# Side-chain swaps in a minibinder against a LysR family regulator

A tryptophan on a target helix offered the largest side chain of the binding site, near a patch of alanines, valine, leucine and tyrosine. The target was a LysR family transcriptional regulator from the Terrabacteria group, and the binder was a helical miniprotein of 93 residues. All structures and effects on binding described here came from computation, not from experiment.

Target sequence: MAPDLRAIPRRELVTLLAYAEAGSHKAAAHRLGISESACRQRISQLMRRVGSRNAAQAVWRLRQHLEAEPQLV

Starting binder: MSSRERARRAFRALRRLVENNPGDFREIRLYLLLFMIALADLNDDSDDDDDDGYRRLYRAGQRITRAFDRYLRGASPDARREIRRAMRAFERV

Each step made swaps in the binder and was compared with the parent sequence, meaning the best design up to that point.

## 1. R29I and Y58L

Binder Arg29, in helix 2, lay against target Val73, while Tyr58, in helix 3, grazed target Ala22 and Gly23. Together, R29I and Y58L were predicted to impair binding severely, and the parent sequence was retained. No reliable bound arrangement emerged, and the loss could not be assigned to either swap.

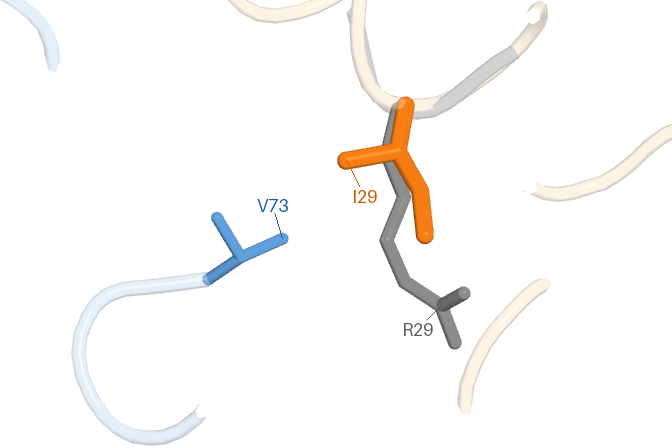
R29I near target Val73, with the variant laid onto the earlier pose, the old side chain in gray, the new one in orange and the target in blue. In every panel, a dashed line is a polar contact in that particular model; the text counts only contacts that most of the models share.

## 2. M36V

Met36, in binder helix 2, rested on target Ala20 and Glu21. Valine was predicted to impair binding greatly and was dropped. The variant could not be placed with confidence, perhaps because a short, β-branched side chain reaches less far and suits a helix less well.

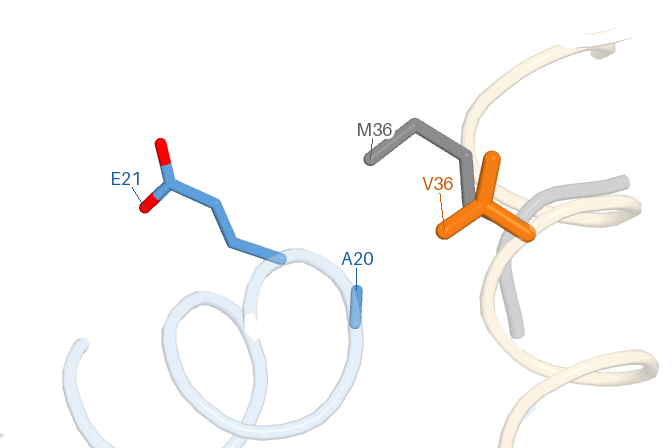
M36V beside target Ala20 and Glu21.

## 3. R26W and I37F

In binder helix 2, Arg26 contacted target Glu67, and Ile37 sat among target Leu16, Tyr19, Ala20, Ala55, Ala56 and Val59. The two aromatic swaps were predicted to impair binding sharply, and neither was kept. No dependable complex was obtained. Phenylalanine may have overfilled the pocket, although the tryptophan could also have contributed.

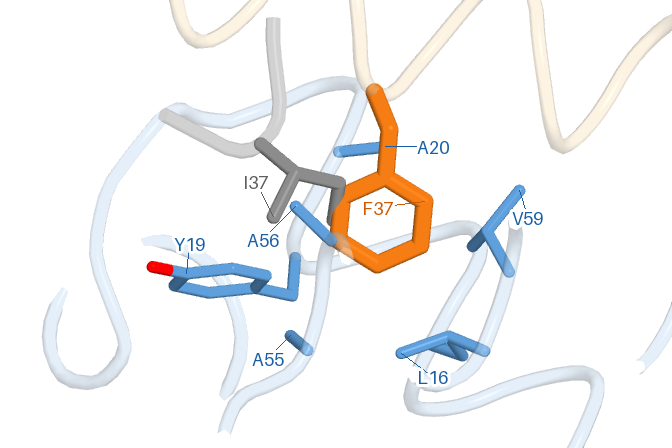
I37F among target Leu16, Tyr19, Ala20, Ala55, Ala56 and Val59.

## 4. D41F

Binder Asp41, late in helix 2, hydrogen-bonded to target Tyr19 through both backbone and side chain. D41F was predicted to impair binding severely and was discarded. The binder's placement became uncertain, plausibly because a phenyl ring adds bulk and cannot replace a carboxylate's hydrogen bonds.

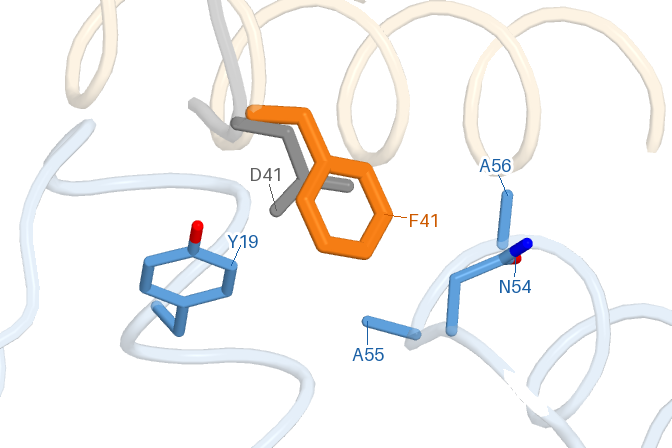
D41F laid onto the earlier pose, with target Tyr19, Asn54, Ala55 and Ala56.

## 5. M36L

This step put leucine in place of binder Met36, the neighbor of target Ala20 and Glu21. Predicted binding was essentially unchanged, so methionine stayed. Leucine touched only Ala20, suggesting that the Glu21 contact was dispensable. Its advantage over valine probably lay in greater length or the absence of β-branching.

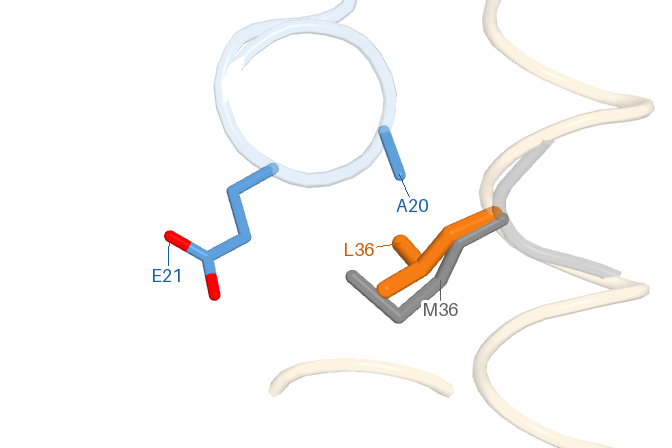
M36L next to target Ala20 and Glu21.

## 6. R6Y

Arg6, in binder helix 1, only brushed target Asn54 and Ala56. Tyrosine was predicted to improve binding, and R6Y entered the parent sequence.

The new ring lay against target Ala56, Gln57 and Trp60, probably covering this surface better than a flexible, charged chain had. Elsewhere, binder Arg9 gained contact with target Trp60, binder Leu30 reached target Glu67, and binder Asp41 hydrogen-bonded to the backbone of target Ala55.

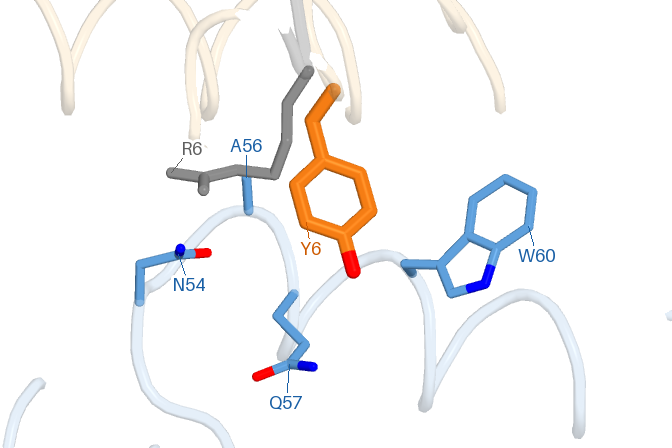
R6Y with target Asn54, Ala56, Gln57 and Trp60, the old binder laid onto the new pose.

## 7. I37L

Binder Ile37, in the largely nonpolar pocket between two target helices, was exchanged for its isomer leucine. The swap was predicted to impair binding greatly and was not retained. No trustworthy bound structure resulted. Since size and hydrophobicity hardly changed, the pocket appeared sensitive to where the side chain branched.

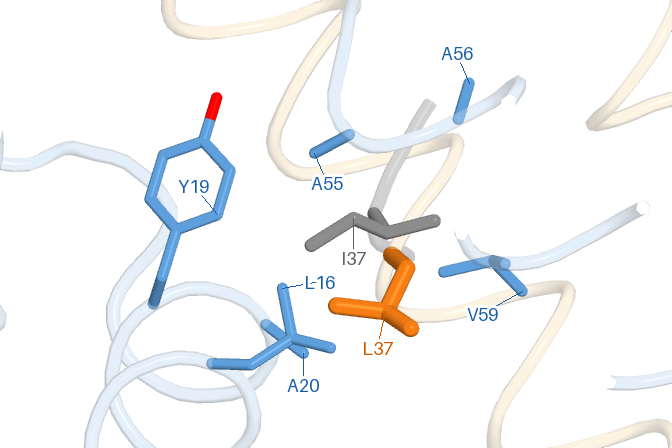
I37L surrounded by target Leu16, Tyr19, Ala20, Ala55, Ala56 and Val59.

## 8. Y31R

In the parent sequence, Tyr31 of helix 2 made only glancing contact with target Trp60. Arginine was predicted to impair binding severely, so tyrosine remained. The variant had no well-defined placement, an effect that so light a contact did not explain.

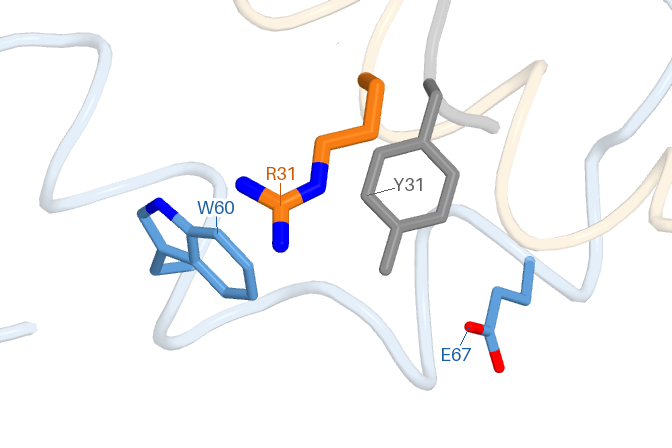
Y31R near target Trp60 and Glu67.

## 9. Y6N and Y31I

Binder Tyr6 covered target Ala56, Gln57 and Trp60, while binder Tyr31 skimmed that same tryptophan. Replacing them with asparagine and isoleucine was predicted to impair binding sharply, and both swaps were dropped. The complex could not be modelled reliably. Loss of aromatic surface around Trp60 was a plausible cause, though the two effects were not separated.

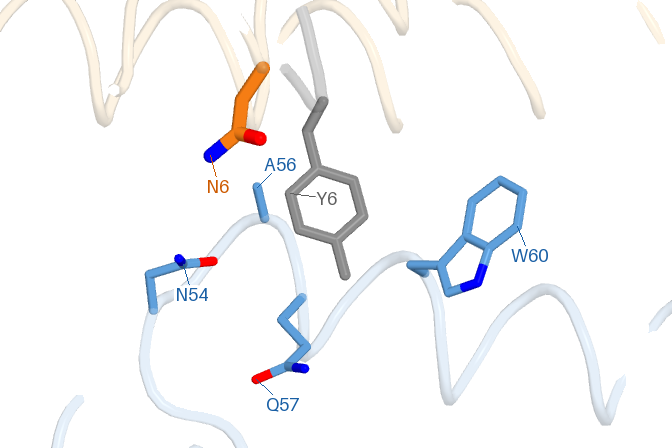
Y6N laid onto the earlier pose, with target Asn54, Ala56, Gln57 and Trp60.

## 10. I37V and Q62R

Binder Ile37 occupied the pocket between the target helices, whereas Gln62, in binder helix 3, had no consistent target partner. The pair of swaps was predicted to improve binding, and both were carried forward.

Val37 kept all of isoleucine's pocket contacts, and Arg62 hydrogen-bonded to the backbone of target Glu21. Binder Tyr31 settled against target Trp60, and binder Asp44 touched target His25 and bonded to its backbone. Valine shares the β-branching of isoleucine, which leucine and phenylalanine lack, and this may explain its fit. Neither swap could be credited alone.

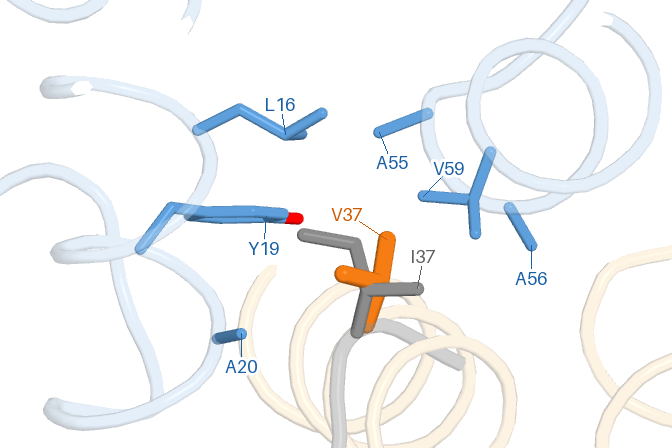
I37V among target Leu16, Tyr19, Ala20, Ala55, Ala56 and Val59.

## 11. R9E

R9E reversed the charge of a helix 1 residue that leaned on target Trp60. Binding was predicted to stay about the same, and the parent sequence stood. Glutamate made no lasting target contact, while binder Tyr31 gained one with target Arg63. The contact made by Arg9 therefore seemed peripheral.

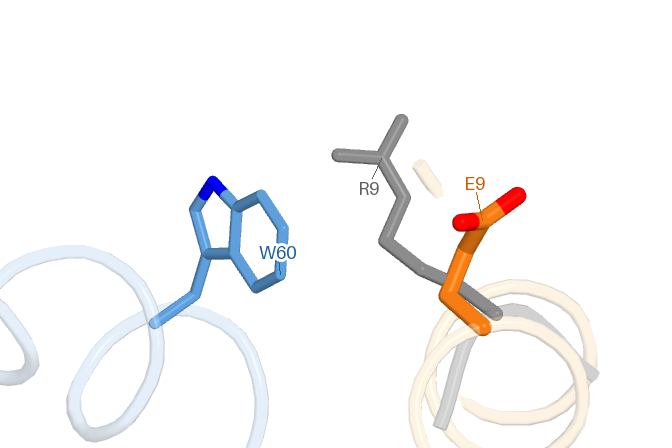
R9E beside target Trp60.

## 12. L30F

Leu30, in binder helix 2, touched target Arg63, Leu66 and Glu67. Phenylalanine was predicted to improve binding and joined the parent sequence.

The ring contacted target Val59, Trp60 and Arg63, so it probably benefited from the nonpolar surface around the tryptophan. Binder Glu27 gained a salt bridge with target Arg63, and binder Tyr58 gained hydrogen bonds to the target backbone at Ala20 and Glu21. The backbone of binder Ala40 lost its bond to target Tyr19.

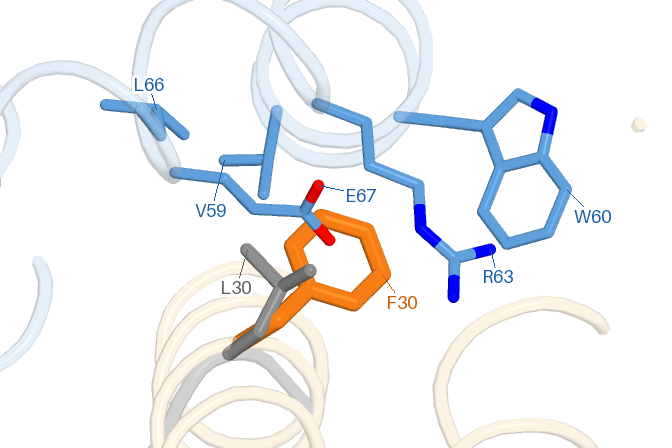
L30F with target Val59, Trp60, Arg63, Leu66 and Glu67.

## 13. F30Q and Y58S

Binder Phe30 lay on target Val59, Trp60 and Arg63, and binder Tyr58 hydrogen-bonded to the target backbone from Ala20 to Gly23. In combination, F30Q and Y58S were predicted to impair binding and were set aside.

Gln30 retained only the Arg63 contact, and Ser58 had no stable partner. Among other shifts, binder Tyr31 moved from target Trp60 to Arg63, and binder Asp44 lost its salt bridge with target Arg40. Reduced cover of Trp60 may have mattered, but the serine could have shared responsibility.

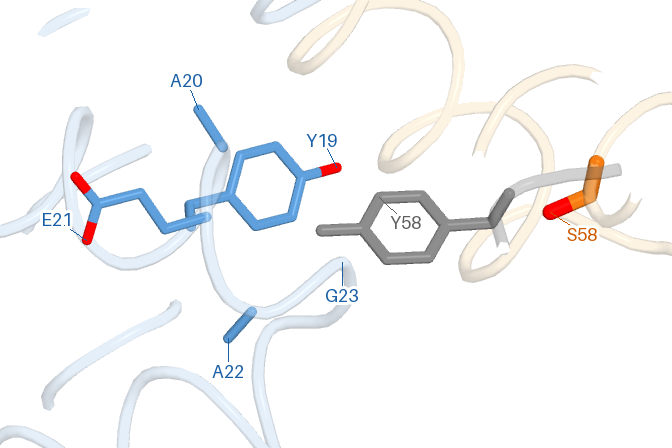
Y58S alongside target Tyr19, Ala20, Glu21, Ala22 and Gly23.

## 14. Y58I

Besides bonding to the target backbone, binder Tyr58 rested against target Ala22 and Gly23. With isoleucine there, predicted binding was about level, and tyrosine was retained.

Ile58 did not engage the target steadily. Binder Asp41 lost its packing against target Tyr19, and binder Asp44 its salt bridge. However, binder Met36 regained target Glu21, and binder Ala40 recovered its backbone bond to Tyr19. The tyrosine's hydrogen bonds apparently added little, or these adjustments offset their loss.

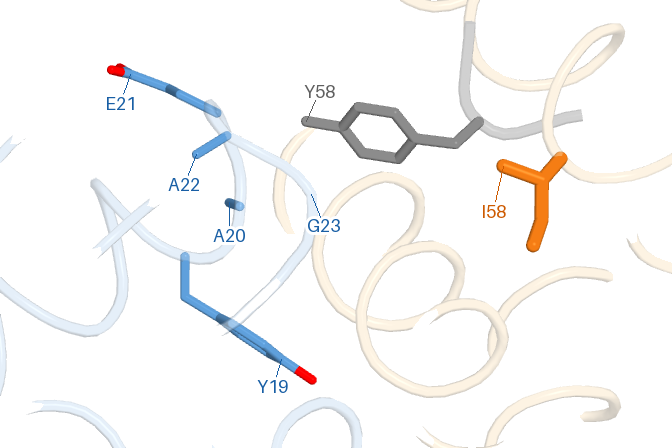
Y58I beside the target stretch from Tyr19 to Gly23.

## 15. F30T and D41Y

Binder Phe30 contacted target Val59, Trp60 and Arg63, while binder Asp41 hydrogen-bonded to target Tyr19 and the backbone of Ala55 and Ala56. These swaps were predicted to impair binding severely, and neither was adopted. No credible complex emerged. The result echoed D41F and was consistent with an aromatic ring fitting poorly at position 41, although removing Phe30 may also have been costly.

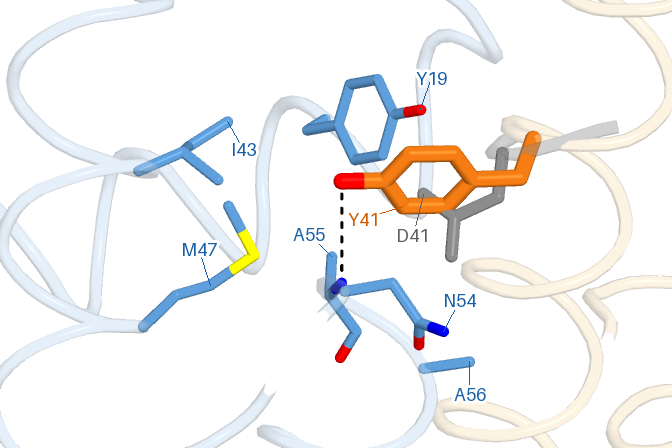
D41Y with target Tyr19, Ile43, Met47, Asn54, Ala55 and Ala56.

## 16. A40L

Ala40, in binder helix 2, sat against target Tyr19 and Gly23. Leucine was predicted to impair binding and was not kept. It added a contact with target Ala20, but binder Met36 lost that same partner, and binder Val37 lost target Leu16 and Tyr19. The larger side chain probably propped the helix away from the pocket.

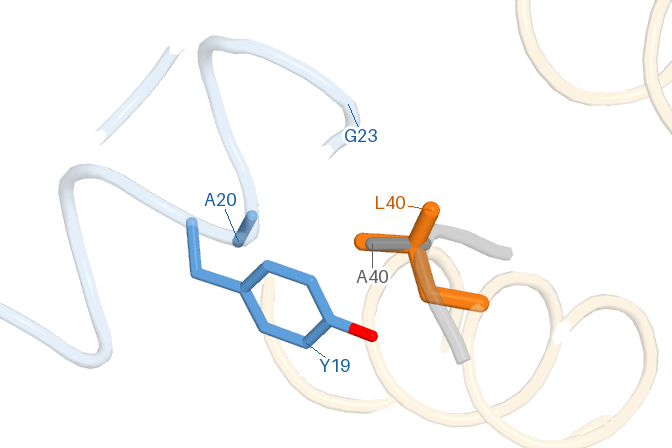
A40L against target Tyr19, Ala20 and Gly23.

## The final design

The best design arose in step 12 and carried R6Y, L30F, I37V and Q62R. It was predicted to bind far better than the starting binder, with a confidently modelled interface, although Arg62 no longer made a steady target contact.

Final binder: MSSREYARRAFRALRRLVENNPGDFREIRFYLLLFMVALADLNDDSDDDDDDGYRRLYRAGRRITRAFDRYLRGASPDARREIRRAMRAFERV

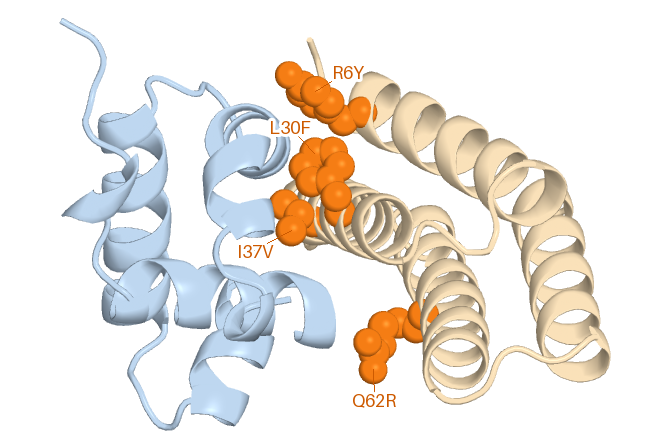
The whole final complex, with the target in pale blue, the binder in pale orange and side chains that differ from the start as orange spheres.

## What this target wanted from a binder

The predictions favored an interface carried by binder helix 2. At its center was a compact, β-branched residue at position 37, valine or isoleucine, flanked by a small alanine at 40 and a hydrogen-bonding aspartate at 41 facing target Tyr19. Binder position 36 accepted methionine or leucine. Around target Trp60, the predictions favored aromatic binder residues: Tyr6, Phe30 and Tyr31. Binder Leu33 and Leu34 added nonpolar contacts but were never varied, while positions 9 and 58 each tolerated a swap that removed their contacts.

The changes to avoid, on these predictions, were leucine or possibly phenylalanine at binder position 37, valine at 36, added bulk at 40, an aromatic ring at 41 and arginine at 31.